Biochemist: The target is 5-carboxymethyl-2-hydroxymuconate isomerase from Lactonifactor: MTVTERYIILFTCIEDQAFGVQEAEMFWRIAADEVYENTGVYISAMICEHKLICGEMLGCKMDERCVQIVCVRNPSEFHSREVYFELLKRILVKVKKQMKNPKAAFTAEQIEFTYFNSVNETDTL

The starting nanobody, numbered sequentially along its chain, is: QVQLQESGGGLVQAGGSLRLSCAASGSISSNFFMGWYRQAPGKQRELVAVIALLFIFYADSVKGRFTISRDNAKNTVYLQMDSLRPEDTAVYYCNAEEPGGGARQYWGQGTQVTVSS

Predicted starting complex, target first:
Amino acid sequence: MTVTERYIILFTCIEDQAFGVQEAEMFWRIAADEVYENTGVYISAMICEHKLICGEMLGCKMDERCVQIVCVRNPSEFHSREVYFELLKRILVKVKKQMKNPKAAFTAEQIEFTYFNSVNETDTL
Amino acid sequence: QVQLQESGGGLVQAGGSLRLSCAASGSISSNFFMGWYRQAPGKQRELVAVIALLFIFYADSVKGRFTISRDNAKNTVYLQMDSLRPEDTAVYYCNAEEPGGGARQYWGQGTQVTVSS
Repeated sequence: MTVTERYIILFTCIEDQAFGVQEAEMFWRIAADEVYENTGVYISAMICEHKLICGEMLGCKMDERCVQIVCVRNPSEFHSREVYFELLKRILVKVKKQMKNPKAAFTAEQIEFTYFNSVNETDTL
Repeated sequence: QVQLQESGGGLVQAGGSLRLSCAASGSISSNFFMGWYRQAPGKQRELVAVIALLFIFYADSVKGRFTISRDNAKNTVYLQMDSLRPEDTAVYYCNAEEPGGGARQYWGQGTQVTVSS
């Protein structure tokens, strides 16, 4: 088990219905491809949509959606936490801008990580 | 198997300049991330600057004063430190990291930079 980071990004208050998971994916691919061309590192992400339940008395719209993006630094692919985080920030700034700067929350947590190759593994759990 | 050797540290007056060098030997290529971290007494080690391919990063505390550069023919990375301040006093470590599967990272022994006021 190796200690690494999980980053969770939430975009909320996406007013234009044209901006959802499909658009976030497209903007991510463009930004991540650019980072890869400049550095040789591809910052992978998982993206999904959630409903944000936040009471209307707090100024939220009923059935407000958010886009969640999750990135885990794979220590077997890149060791420096600090450089990975800087690359991640560069992608996020570009994606947020392309999505017309929705409200965003950025969280990070330490996790224990183990990677299992799907082919020719000699070690199993 | 990459070995890193730093040089160029020392004592300097505030406002002065130093140039650090880090010579890499072994299996290193131009797509490695190479750069500098520093650690002051009682503080955590922090990233100062890093260079790879078409990517350069500087910590906010050193932007405009420090310049990182790389000579791929010599496998050497340089840190030009201008307008030095007492808070730049630290041990400076060279770092090299190969991106991709089987990620490995290499550290130099460190070189002391002391900035007197």

Structural biologist: All structures and binding effects here are computed estimates, untested by experiment.

Biochemist: Characterise the binding outcome of the binder replacements leucine 54 to glutamate, glycine 100 to asparagine and alanine 103 to valine.

Structural biologist: Impaired binding is predicted. Originally, Leu54 in CDR2 and Gly100 and Ala103 in CDR3 form backbone hydrogen bonds with target Asn38, Glu77 and Ser76, respectively. The variant cannot be placed reliably; larger CDR3 side chains may disturb that close backbone approach.

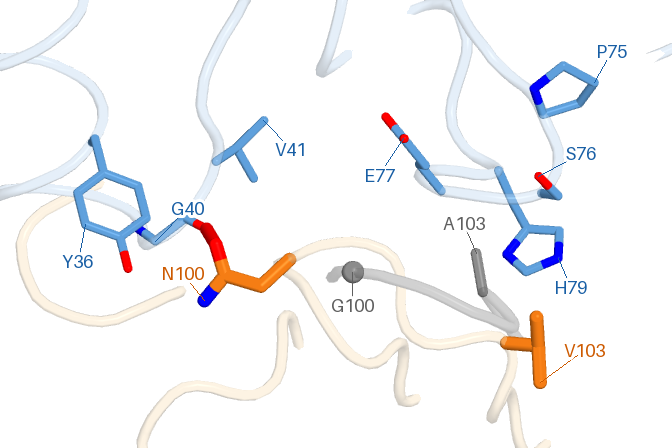
Alanine 103 to valine and glycine 100 to asparagine near target Ser76 and Glu77, with old side chains gray, new ones orange and target residues blue. Dashes in these pictures mark polar contacts in a single prediction; the text counts only contacts that most of the models share.

Biochemist: Tell me plainly whether phenylalanine 57 to alanine with glutamine 105 to isoleucine helps or harms.

Structural biologist: It helps in the prediction, making this the incumbent. Ala57 in CDR2 still touches target Glu86, so the ring seems dispensable. Ile105 in CDR3 lies against target His79, without glutamine's hydrogen bond. The hydrogen bond to target Ser80's side chain passes from binder Tyr37 to Glu97, and binder Leu47 gains target Val83. Neither replacement earns sole credit.

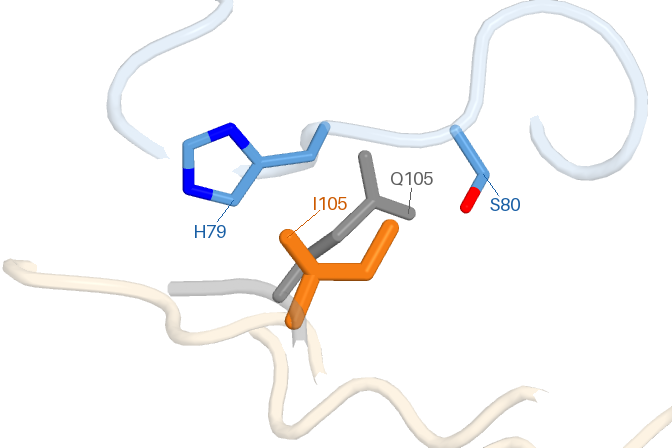
Glutamine 105 to isoleucine beside target His79 and Ser80.

Biochemist: Would glutamate 97 to leucine with glycine 102 to leucine make a stronger or weaker candidate?

Structural biologist: Much weaker, the model suggests, with no dependable placement. Binder Glu97 in CDR3 rests against target Phe78 and His79 and hydrogen-bonds to the His79 and Ser80 backbone, which leucine's side chain cannot do. Binder Gly102 only grazes target Ser76, making position 97 the likelier cause.

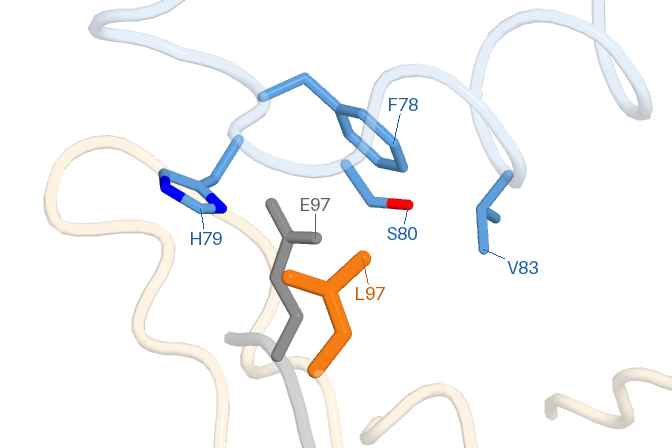
Glutamate 97 to leucine beside target Phe78, His79 and Ser80.

Biochemist: How do leucine 54 to glycine and isoleucine 105 to glutamate change affinity?

Structural biologist: They are predicted to lower it. Gly54 loses leucine's packing and backbone hydrogen bond with target Asn38, perhaps through added flexibility. Glu105 still contacts target His79, but the Ser80 side-chain bond reverts from binder Glu97 to Tyr37.

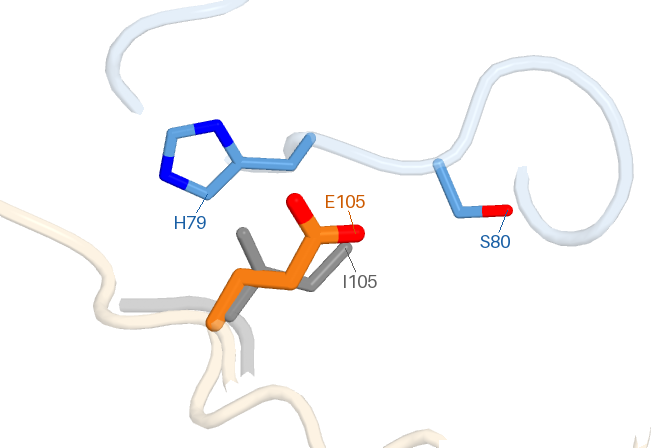
Isoleucine 105 to glutamate near target His79 and Ser80.

Biochemist: Characterise asparagine 31 to tryptophan, glutamate 97 to aspartate and isoleucine 105 to tryptophan.

Structural biologist: Severely impaired predicted binding, with an uncertain pose. Aspartate keeps the charge but is one carbon shorter, so it may not reach the target's His79 and Ser80 backbone. The tryptophans also add bulk where binder Asn31 in CDR1 brushes target Thr39 and Ile105 meets target His79.

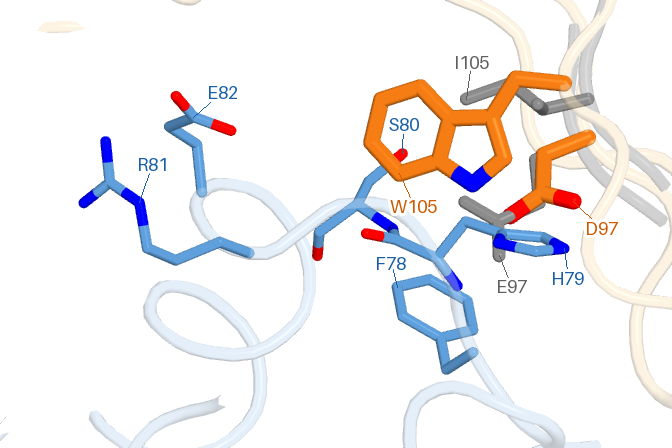
Isoleucine 105 to tryptophan and glutamate 97 to aspartate, overlaid on the incumbent's pose near target His79 and Ser80.

Biochemist: Do leucine 53 to phenylalanine, phenylalanine 55 to asparagine and glycine 101 to alanine help or harm?

Structural biologist: They harm predicted binding greatly, and no convincing complex emerges. Binder Phe55 in CDR2 covers target Thr39, Glu86, Leu87 and Arg90, a helical surface that small, polar asparagine probably cannot fill. Binder Leu53 sits against target Asn38 and Thr39, where a ring might crowd; Gly101 hardly reaches target Ser76.

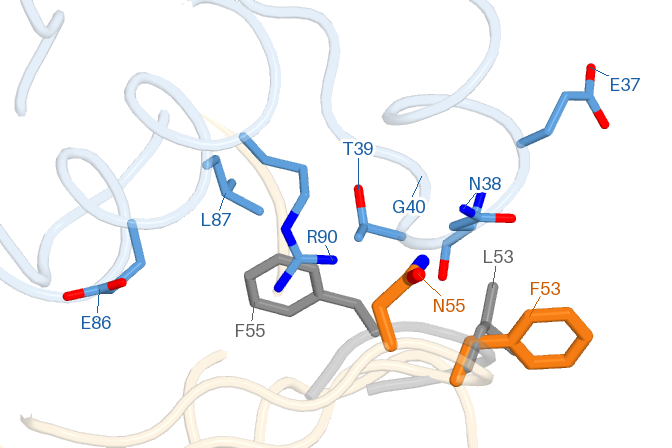
Phenylalanine 55 to asparagine and leucine 53 to phenylalanine, overlaid on the incumbent's pose near target Thr39, Leu87 and Arg90.

Biochemist: Is glutamate 97 to aspartate with glycine 101 to leucine stronger or weaker?

Structural biologist: Far weaker, by prediction, and its position is unresolved. Binder Gly101 has little contact to lose, so suspicion again falls on shortening Glu97, though leucine could also distort the loop.

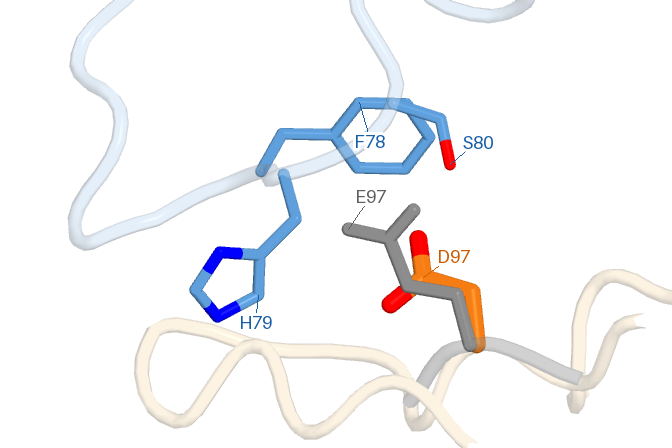
Glutamate 97 to aspartate, overlaid on the incumbent's pose beside target Phe78, His79 and Ser80.

Biochemist: How do phenylalanine 33 to isoleucine and isoleucine 56 to leucine change affinity?

Structural biologist: They probably lower it, the model says. Binder Phe33 in CDR1 contacts a largely hydrophobic patch of target Thr39, Val41, Phe78, Val83 and Leu87; isoleucine reaches only Phe78. Leu56 preserves the backbone hydrogen bond to target Arg90. CDR2 gains contacts, but binder Pro99 loses target Val41 and Phe78, and Gly100 loses its bond to target Glu77.

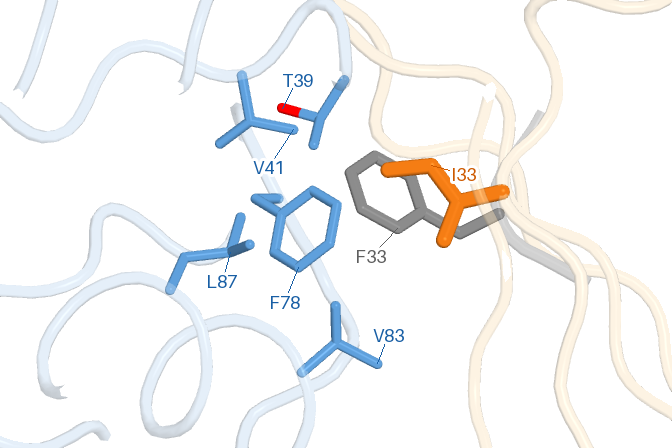
Phenylalanine 33 to isoleucine among target Thr39, Val41, Phe78, Val83 and Leu87.

Biochemist: Characterise asparagine 31 to aspartate with glycine 100 to valine.

Structural biologist: Greatly impaired binding is expected, without a trustworthy pose. Branched valine may prevent the backbone shape that lets binder Gly100 bond to target Glu77. Asp31 also turns a marginal contact with target Thr39 acidic, on an already acid-rich surface.

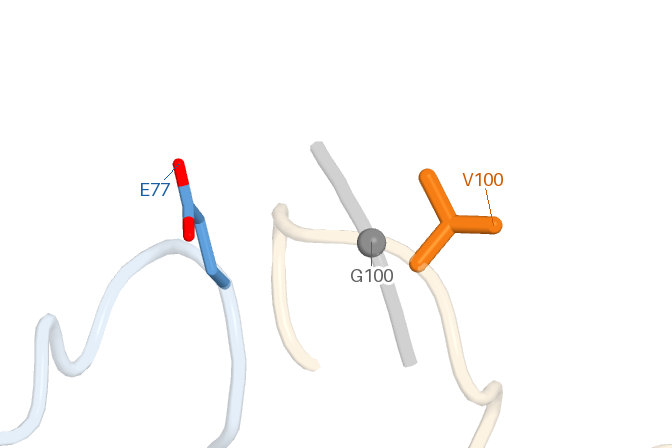
Glycine 100 to valine, overlaid on the incumbent's pose beside target Glu77.

Biochemist: Does leucine 54 to lysine with glutamate 97 to aspartate help or harm?

Structural biologist: It does great harm in the prediction, leaving the docking uncertain. Binder Leu54's hold on target Asn38 is at stake, but this repeats the pattern with Asp97, suggesting that charge without reach is insufficient.

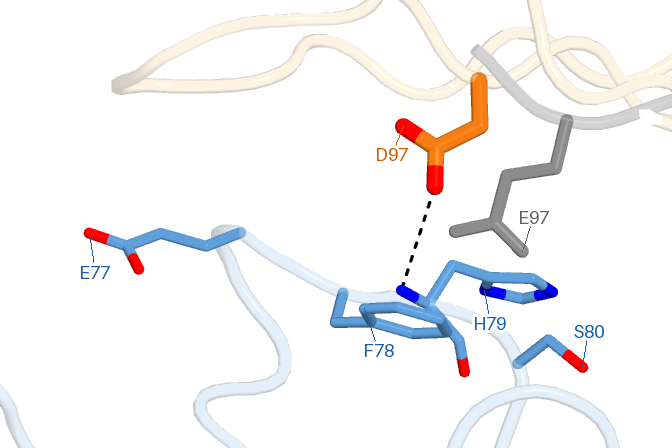
Glutamate 97 to aspartate near target Phe78, His79 and Ser80.

Biochemist: Is phenylalanine 33 to valine with alanine 103 to phenylalanine stronger or weaker?

Structural biologist: Much weaker, as modelled. Val33, like isoleucine, retains only target Phe78. Phe103 trades alanine's contact with target Glu77 and backbone bond to His79 for packing against Pro75 and Ser76, suggesting that bulk displaces the loop.

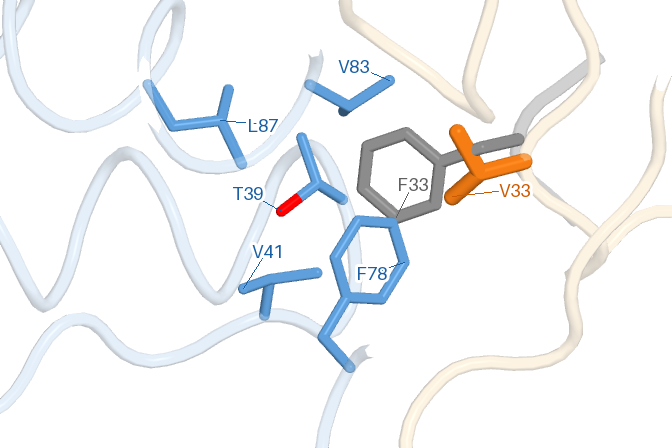
Phenylalanine 33 to valine among target Thr39, Val41, Phe78, Val83 and Leu87.

Biochemist: How do leucine 53 to lysine and glycine 101 to alanine change affinity?

Structural biologist: They raise predicted affinity, and this becomes the incumbent. Lys53 gives up leucine's packing on target Asn38 and Thr39, only skimming Glu37 and Asn38, while Ala101 brushes target Glu77. These contacts don't explain the gain, although attraction between lysine and the acidic target is plausible.

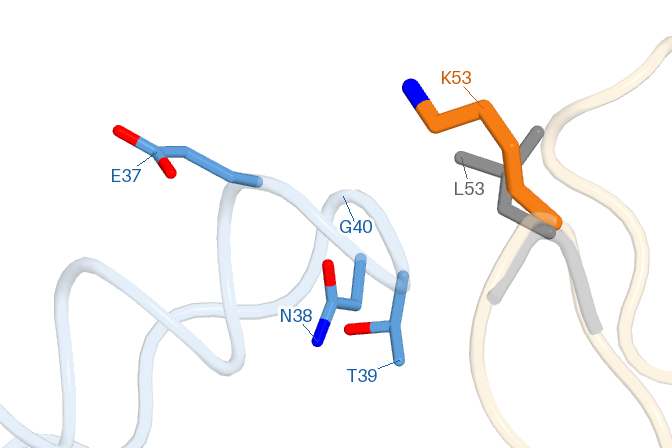
Leucine 53 to lysine near target Glu37, Asn38 and Thr39.

Biochemist: Characterise phenylalanine 33 to proline, leucine 54 to lysine and glycine 102 to asparagine.

Structural biologist: Improved binding is predicted, so all three enter the incumbent. Pro33 keeps target Thr39, Phe78 and Val83, more than isoleucine or valine does. Lys54 lies against target Asn38, whose backbone bond passes to binder Lys53; Asn102 remains marginal at target Ser76. Binder Asn31 gains a hydrogen bond to target Glu37's backbone, and binder Phe32 meets target Gly40. Proline may shape CDR1 favorably, but its contribution isn't isolated.

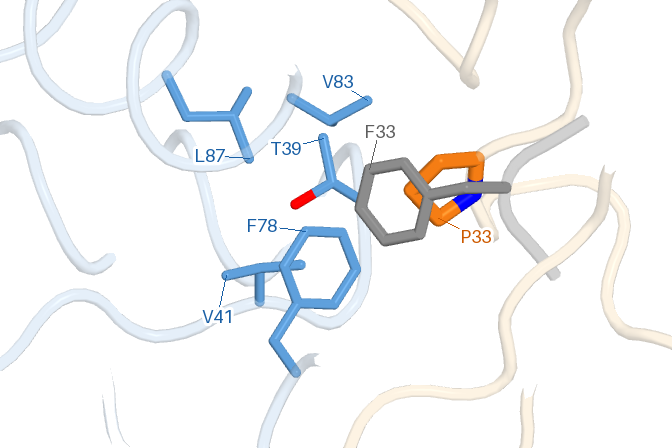
Phenylalanine 33 to proline among target Thr39, Val41, Phe78, Val83 and Leu87.

Biochemist: Do phenylalanine 55 to aspartate, asparagine 102 to threonine and alanine 103 to leucine help or harm?

Structural biologist: They harm predicted binding severely, with no credible placement. Asp55 removes the ring covering target Leu87 and could repel target Glu86. Leu103 may disrupt alanine's backbone bonds to target Ser76 and His79, whereas binder position 102 has little contact to lose.

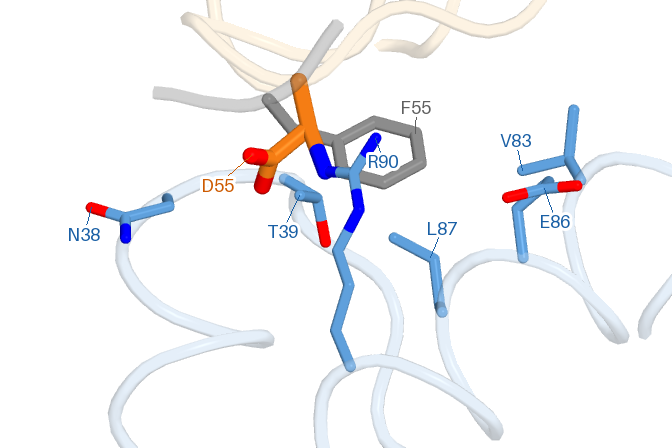
Phenylalanine 55 to aspartate near target Thr39, Glu86, Leu87 and Arg90.

Biochemist: Is proline 33 to glycine with proline 99 to phenylalanine stronger or weaker?

Structural biologist: Far weaker, the model indicates. Gly33 makes no lasting target contact, and the neighboring binder Asn31 and Phe32 lose their new interactions. Phe99 in CDR3 keeps target Val41 and Phe78 but loses Gly40. Removing both prolines may loosen both loops.

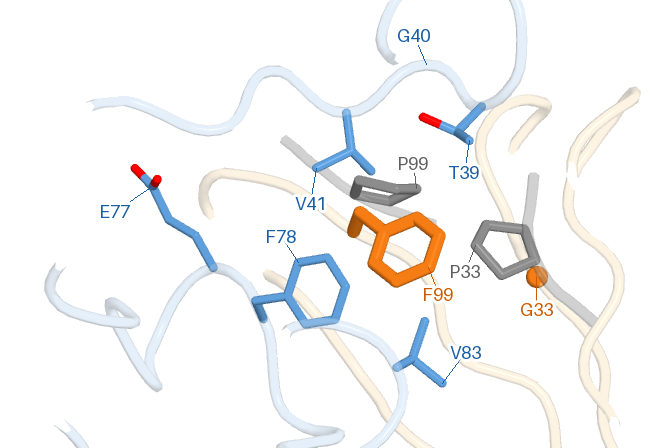
Proline 99 to phenylalanine and proline 33 to glycine near target Gly40, Val41 and Phe78.

Biochemist: Which design is best overall?

Structural biologist: The incumbent carrying Pro33, Lys53, Lys54, Ala57, Ala101, Asn102 and Ile105. It has a confidently modelled interface and is predicted to bind far better than the start: QVQLQESGGGLVQAGGSLRLSCAASGSISSNFPMGWYRQAPGKQRELVAVIAKKFIAYADSVKGRFTISRDNAKNTVYLQMDSLRPEDTAVYYCNAEEPGANARIYWGQGTQVTVSS

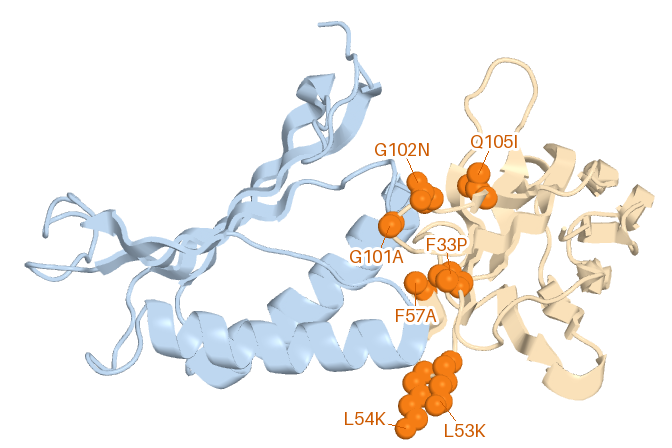
The final complex, with the target pale blue, the binder pale orange and side chains differing from the start as orange spheres.

Biochemist: What does this target want from a binder?

Structural biologist: The predictions favor a long, hydrogen-bonding glutamate at binder position 97 for target His79 and Ser80, and an aromatic ring at 55 over target Leu87 and Arg90. Against the patch around target Phe78, they favor proline at 99 and proline or phenylalanine at 33. Small Gly100 and Ala103 suit backbone bonding to the target's Ser76 to His79 loop. Lysines at 53 and 54 fit beside target Asn38, with alanine at 57 and isoleucine at 105 also accommodated.

Since replacements always come in groups, the cautions are inferences: avoid shortening 97 or making it nonpolar, small polar residues at 55, branched residues or glycine at 33, and extra bulk at 100 or 103.